The target is a DUF1330 domain-containing protein from a Chloroflexota bacterium.

Target sequence: MGHIQVREFNHKKGTEMAGYLIAELNVTDQELFAEFATKIVELVKDYDGRYLVRGGETEVIEGDWSPQRVVVIEFDSYERVQAFAHSAEYKELAEIRSNSSTSSTIIVDGV

Starting nanobody, numbered sequentially along the chain: EVQLVESGGGLVQAGGSLRLSCVASGIRRLGDFTAWYRQPPGNERDWVATINNDKTQYADSVKGRFTVSRDNAKNTLYLQMNSLEPEDTATYYCWDADHDIWGQGTLVTVSS

Here is the predicted structure of the unmutated complex.
Amino acid sequence: MGHIQVREFNHKKGTEMAGYLIAELNVTDQELFAEFATKIVELVKDYDGRYLVRGGETEVIEGDWSPQRVVVIEFDSYERVQAFAHSAEYKELAEIRSNSSTSSTIIVDGV
Amino acid sequence: EVQLVESGGGLVQAGGSLRLSCVASGIRRLGDFTAWYRQPPGNERDWVATINNDKTQYADSVKGRFTVSRDNAKNTLYLQMNSLEPEDTATYYCWDADHDIWGQGTLVTVSS
């Protein structure tokens, strides 16, 4: 019989909790966006990030929010995702994304 | 193991048609952002067509001749290629951007 408990993934390390990047995107130039999508994966790997959601199917449960494409990336800490999001490499790729999509992106401290 | 396997390539005369298939295995569903690329002999890989959710986009060189589509029940991405020209000769690859995986390719040869 499988476990029916809520799992805590790295949230009780004593000094650091995971950090997250959460984005919603609406792709407008699919060729140019594909260039971004390929390159951003390598940068995420360089910062030891892990995709938890990348464009998976969504279902509206409540409210008016109906995103086309959702991305969730987990990092080892909030400080790590801050370093990723503020890096020169990320800013260069973000320009490709902004020329090929509309997006909203936040970073969030985990529990 | 997650894999994309292309099929449907072959030799066809100019003006002919082919339908390429890309079947995903090892995942429950192809990603919503998927694409076809092609690599002509001795050249770099070029973008052909993308389907993102219900939205499709095409390279100028194939607009009106090629149609990308997806069948979720079969976990398969398709490329319908009509009015083929010798310049369409290439190895065709499918790509799932969401899972970041590429197929191994299927060769299309268009003879004059």

Nothing here has been measured: every structure and every effect on binding is a model's prediction.

## Trial 1: R29A

In the R29A variant, predicted recognition of the target is poorer than for the starting design. The substitution takes a long, positive side chain out of the binder's CDR1. Neither version settles into a reliable position on the target, so we have no contacts to explain the difference.

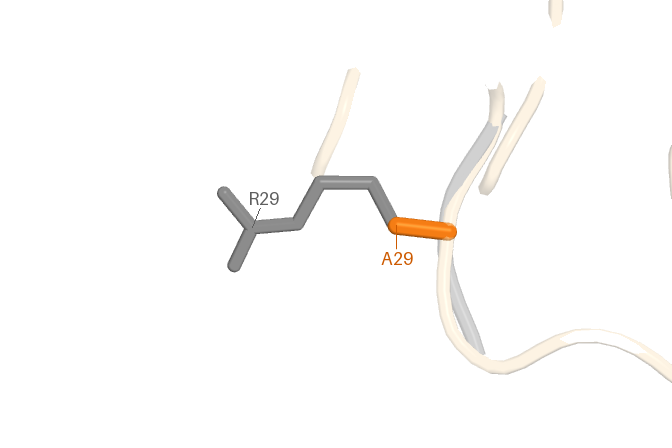
R29A with the old binder laid onto the new pose, old side chain gray and new one orange; target residues, blue in these close-ups, are too distant to be drawn here. Throughout, dashed lines are the polar contacts of just the one model drawn; the discussion ignores those that don't recur across predictions.

## Trial 2: Q57H+D98E

The Q57H+D98E variant looks, in the model, like a worse binder than the running best. CDR2 trades an amide for a ring, and an acidic side chain in CDR3 grows longer. The placement stays uncertain, and we cannot separate the two effects.

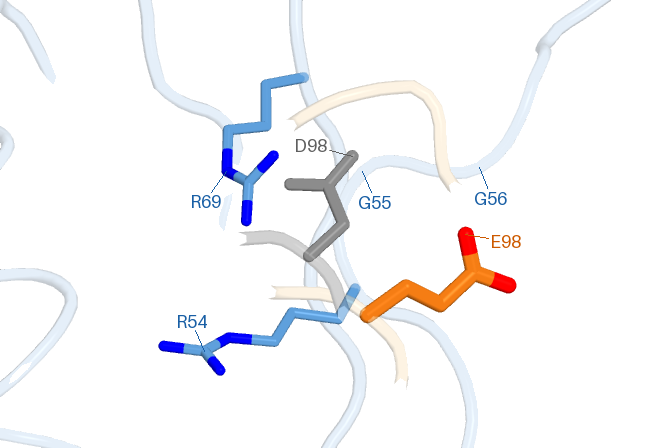
D98E, shown with target residues R54, G55, G56 and R69.

## Trial 3: W95S

Next comes W95S, and relative to the running best, predicted binding deteriorates. A large aromatic side chain in CDR3 gives way to a small, polar one. Without a dependable complex before or after, the cause remains open.

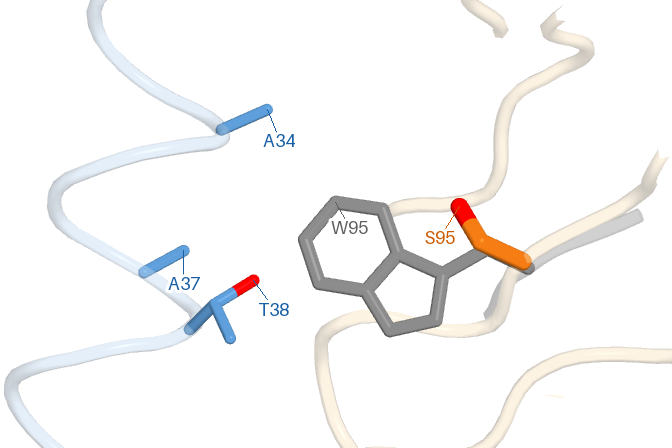
W95S, shown with target residues A34, A37 and T38.

## Trial 4: D98G

With D98G, computed recognition of the target is poorer. Glycine removes a negative charge from CDR3 and allows the backbone more freedom, but there is still no trustworthy interface to interpret. We keep the starting design.

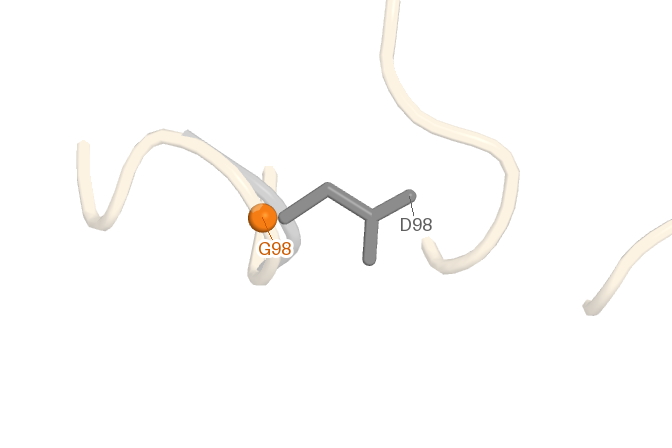
D98G with the old binder laid onto the new pose, and no target residue near enough to draw.

## Trial 5: A97L

The A97L variant is predicted to be a far better binder than the running best. For the first time, the model places the nanobody with confidence. The new leucine in CDR3 rests against F33, A34 and A37 on a target helix, while its backbone hydrogen-bonds to the target's strand residue R54.

That helical patch is nonpolar, and leucine plausibly covers surface that alanine is too short to reach. We carry A97L forward.

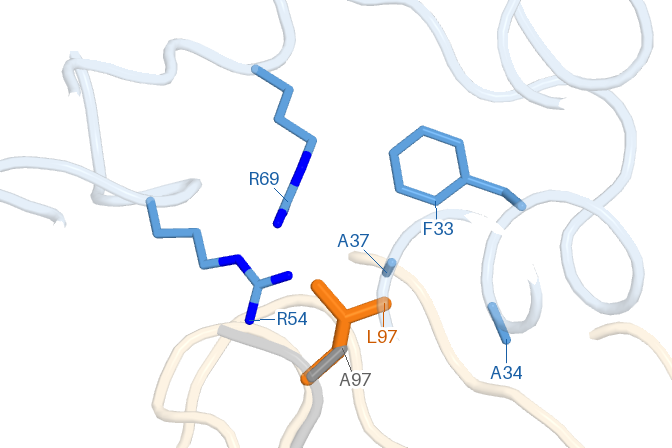
A97L, shown with target residues F33, A34, A37, R54 and R69.

## Trial 6: N52R

For N52R, expected binding falls relative to the running best. The original asparagine in CDR2 lies against the target's Q30. Arginine instead contacts target V27 and hydrogen-bonds to target Q68, while the binder's Q57 loses its hydrogen bond to the backbone of target T28. The new contacts apparently do not pay for the disturbance around Q30.

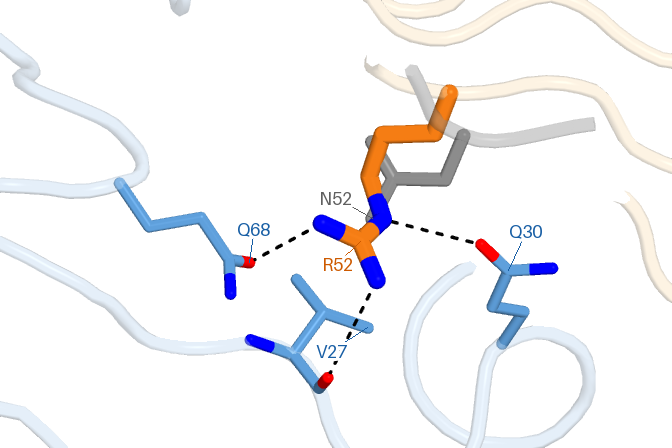
N52R, shown with target residues V27, Q30 and Q68.

## Trial 7: Q57N

In the Q57N variant, modelled recognition of the target is poorer. This CDR2 glutamine hydrogen-bonds to the backbone of target T28 and Q30, and also nestles against Q30. Asparagine offers the same amide on a side chain one carbon shorter, and it only grazes Q30. The likely problem is reach.

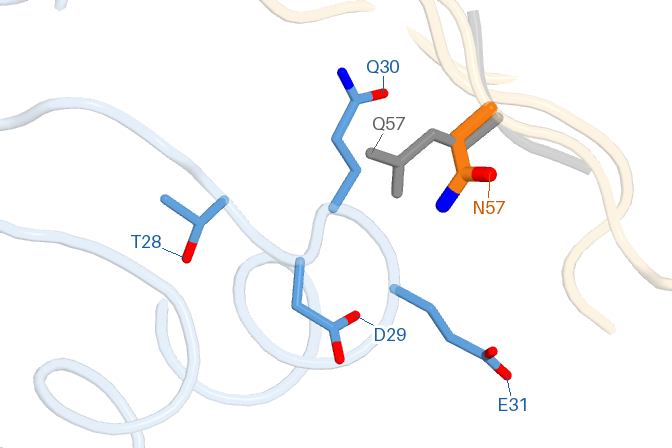
Q57N, shown with target residues T28, D29, Q30 and E31.

## Trial 8: R29L+F33N

The R29L+F33N variant looks like a far worse binder than the running best, according to the model. In the binder's CDR1, R29 forms a salt bridge with target E57, and F33 sits against the target's V27, Q30 and F33. Leucine cannot pair with a charge, and asparagine is a small, polar replacement for an aromatic ring. The complex is no longer well defined, and either loss, or both, could be responsible.

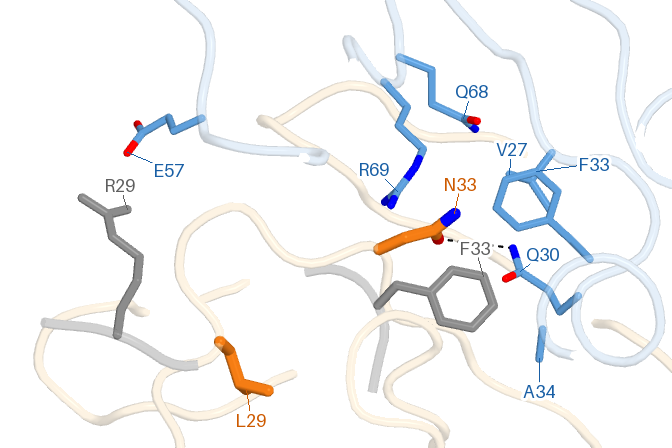
R29L+F33N, shown with target residues V27, Q30, F33, A34, E57, Q68 and R69.

## Trial 9: T50V

With T50V, predicted binding stays about level with the running best. Valine is shaped much like threonine, and both lean on target Q30 from CDR2.

Around them, contacts shuffle. The binder's F33 exchanges target V27 for A34, and its N52 gains a hydrogen bond to Q30. Meanwhile, the hydrogen bonds from binder K55 to target Q30 and from binder Q57 to target T28 disappear. Gains and losses seem to cancel, and the threonine stays.

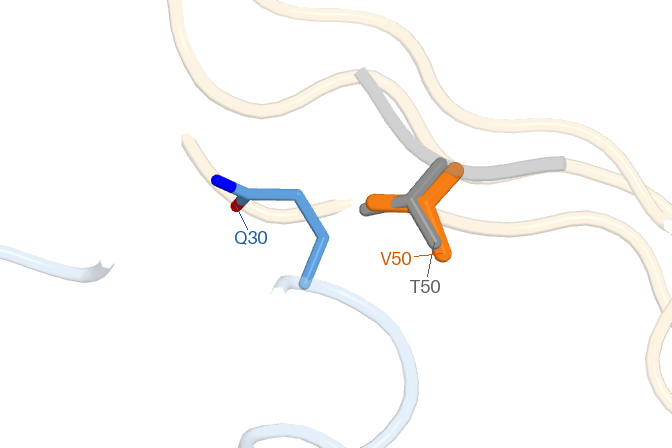
T50V, shown with target residue Q30.

## Trial 10: Q57R

In the Q57R variant, computed recognition of the target is far poorer. We lose the glutamine that bonds to the backbone of target T28 and Q30, and the model can no longer place the binder reliably. Arginine is longer, charged and unable to accept hydrogen bonds with its side chain. Taken with Q57N, this suggests that the site needs glutamine's particular length and chemistry.

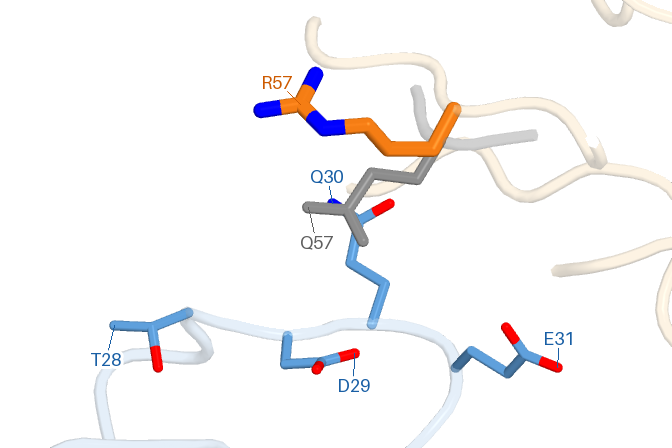
Q57R, shown with target residues T28, D29, Q30 and E31.

## Trial 11: L97W

The L97W variant is expected to bind far worse than the running best. Leucine fits against the target's F33, A34 and A37, with its backbone bonded to R54; with tryptophan, no convincing arrangement emerges. All the residues tried here are nonpolar, so size and shape probably decide the matter: alanine is too small, and tryptophan too bulky.

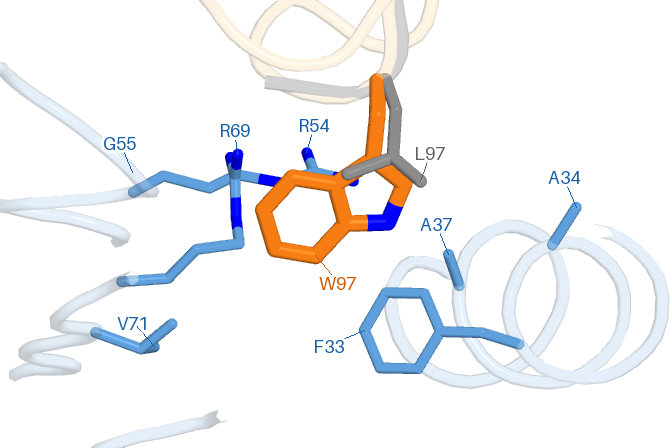
L97W, shown with target residues F33, A34, A37, R54, G55, R69 and V71.

## Trial 12: D32N

For D32N, predicted binding improves relative to the running best. The CDR1 aspartate only brushes G55 in a target loop, whereas asparagine hydrogen-bonds to that glycine's backbone. An amide can donate a hydrogen bond, which a charged carboxylate cannot, and shedding a negative charge near target E57 may also help. D32N joins A97L.

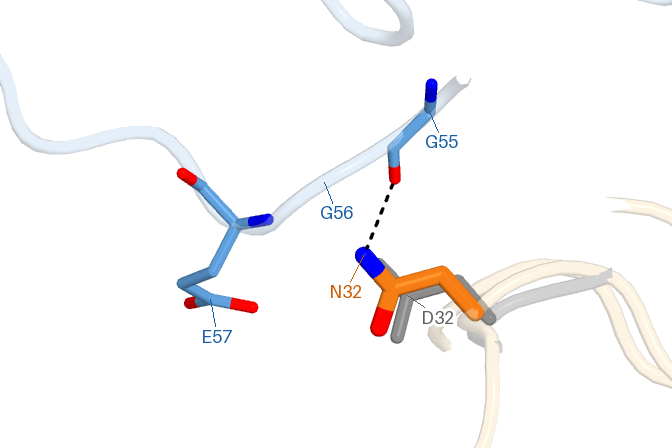
D32N, shown with target residues G55, G56 and E57.

## Trial 13: F33L+D100N

In the F33L+D100N variant, modelled recognition of the target is poorer. Leucine at binder position 33 keeps contact with the target's F33 but lets go of V27 and Q30, and the backbone of binder K55 loses its hydrogen bond to Q30. In CDR3, position 100 just skims target V41 and R54 with either residue. The contacts point toward F33L, though this pair alone cannot establish that.

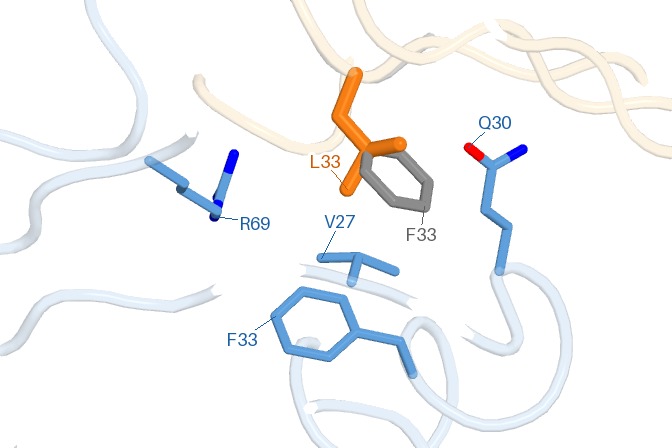
F33L, shown with target residues V27, Q30, F33 and R69.

## Trial 14: Q57N

The Q57N variant, now built on a design carrying D32N, looks like a worse binder than the running best in the prediction. As before, the shorter side chain gives up the hydrogen bonds to the backbone of target T28 and Q30 and retains only a glancing contact with Q30. The preference for glutamine holds in both backgrounds.

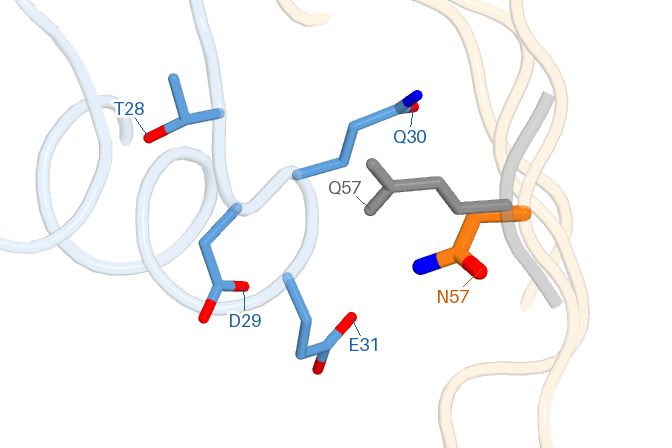
Q57N, shown with target residues T28, D29, Q30 and E31.

## Trial 15: T34L

With T34L, computed binding improves on the running best. Neither threonine nor leucine at this CDR1 position makes lasting contact with the target, so the contacts do not explain the gain. Leucine might support the binder's neighbouring F33 indirectly, but that is conjecture. We keep T34L alongside D32N and A97L.

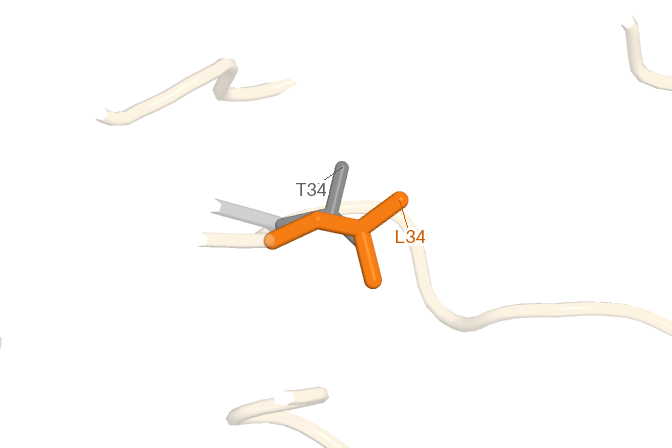
T34L, with no target residue near enough to draw.

## Trial 16: F33L

With F33L on its own, predicted recognition of the target is far poorer. Leucine again reaches only the target's F33, abandoning V27 and Q30. The effect spreads into the binder's CDR2: T50 and the K55 backbone lose their hydrogen bonds to target Q30, and N52 no longer rests against it.

Here the substitution is isolated. The broad phenylalanine ring appears both to cover the target's surface and to keep Q30 seated against CDR2.

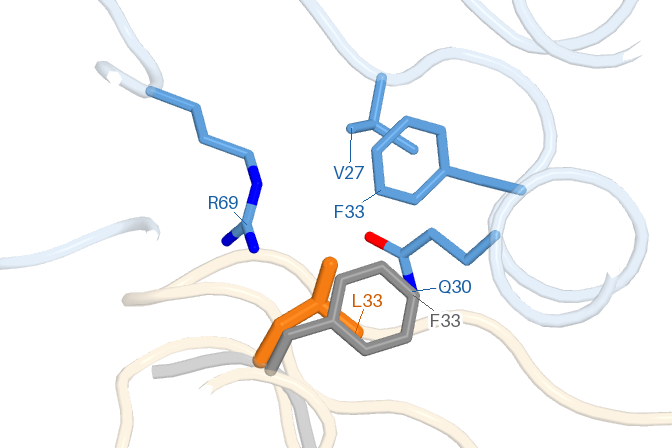
F33L, shown with target residues V27, Q30, F33 and R69.

## Trial 17: T56I+W95L

The T56I+W95L variant looks like a better binder than the running best, as modelled. In CDR2, position 56 makes only marginal contact with target Q30 before and after. In CDR3, W95 lies against target A34 and T38, while its leucine replacement scarcely reaches T38.

Elsewhere, binder N52 slips off target Q30, binder L97 draws away from target F33 and A37, and binder D100 comes close to the similarly charged target E42. These changes do not account for the improvement, and neither substitution can take the credit alone. We keep both.

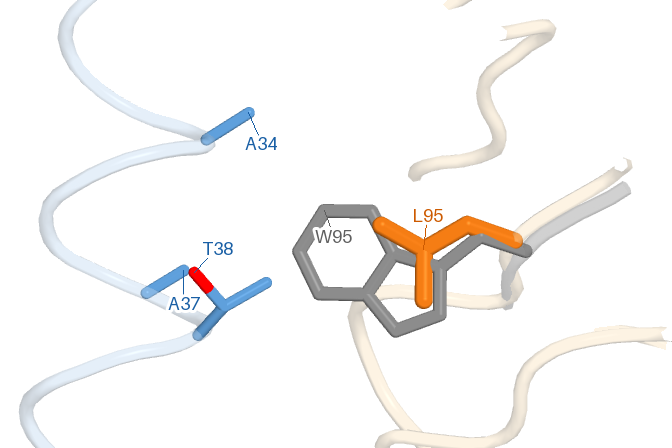
W95L, shown with target residues A34, A37 and T38.

## What this target wants

The best design overall carries D32N+T34L+T56I+W95L+A97L. It has a confidently modelled interface and is predicted to bind far better than the starting nanobody.

Final sequence: EVQLVESGGGLVQAGGSLRLSCVASGIRRLGNFLAWYRQPPGNERDWVATINNDKIQYADSVKGRFTVSRDNAKNTLYLQMNSLEPEDTATYYCLDLDHDIWGQGTLVTVSS

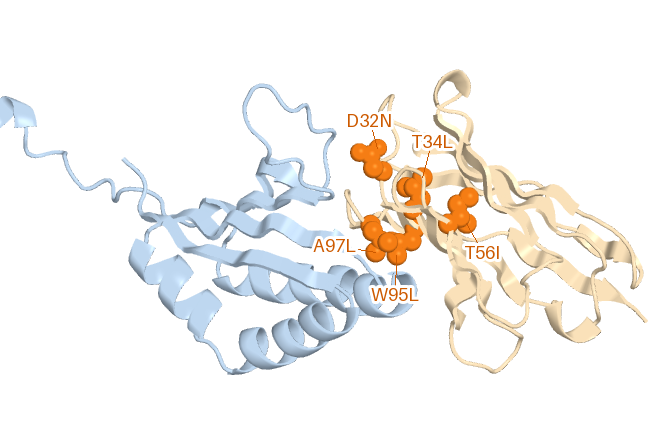
The whole final complex, with the target pale blue, the binder pale orange and side chains that differ from the start as orange spheres.

The predictions favor a medium-sized nonpolar side chain at binder position 97, where leucine ends up against target A34 with its backbone bonded to R54. They also favor phenylalanine at binder position 33, spanning the target's V27, Q30 and F33.

Around target Q30, they favor precisely placed polar groups. Binder Q57 reaches the backbone of T28 and Q30, while binder T50 and the K55 backbone also hydrogen-bond to Q30, although valine is tolerated at 50. Asparagine suits binder position 32, bonding to the backbone of target G55, and position 52, bonding to target Q68.

At the edges, binder D98 forms a salt bridge with target R69, framework W47 rests on target E31, and binder D100 contacts target V41, though its proximity to E42 is a possible liability. L34, and the pair I56 and L95, are favored for reasons the contacts leave open.

What the predictions advise against is alanine or tryptophan at binder position 97, a smaller side chain at 33, arginine at 52, and either asparagine or arginine in place of Q57.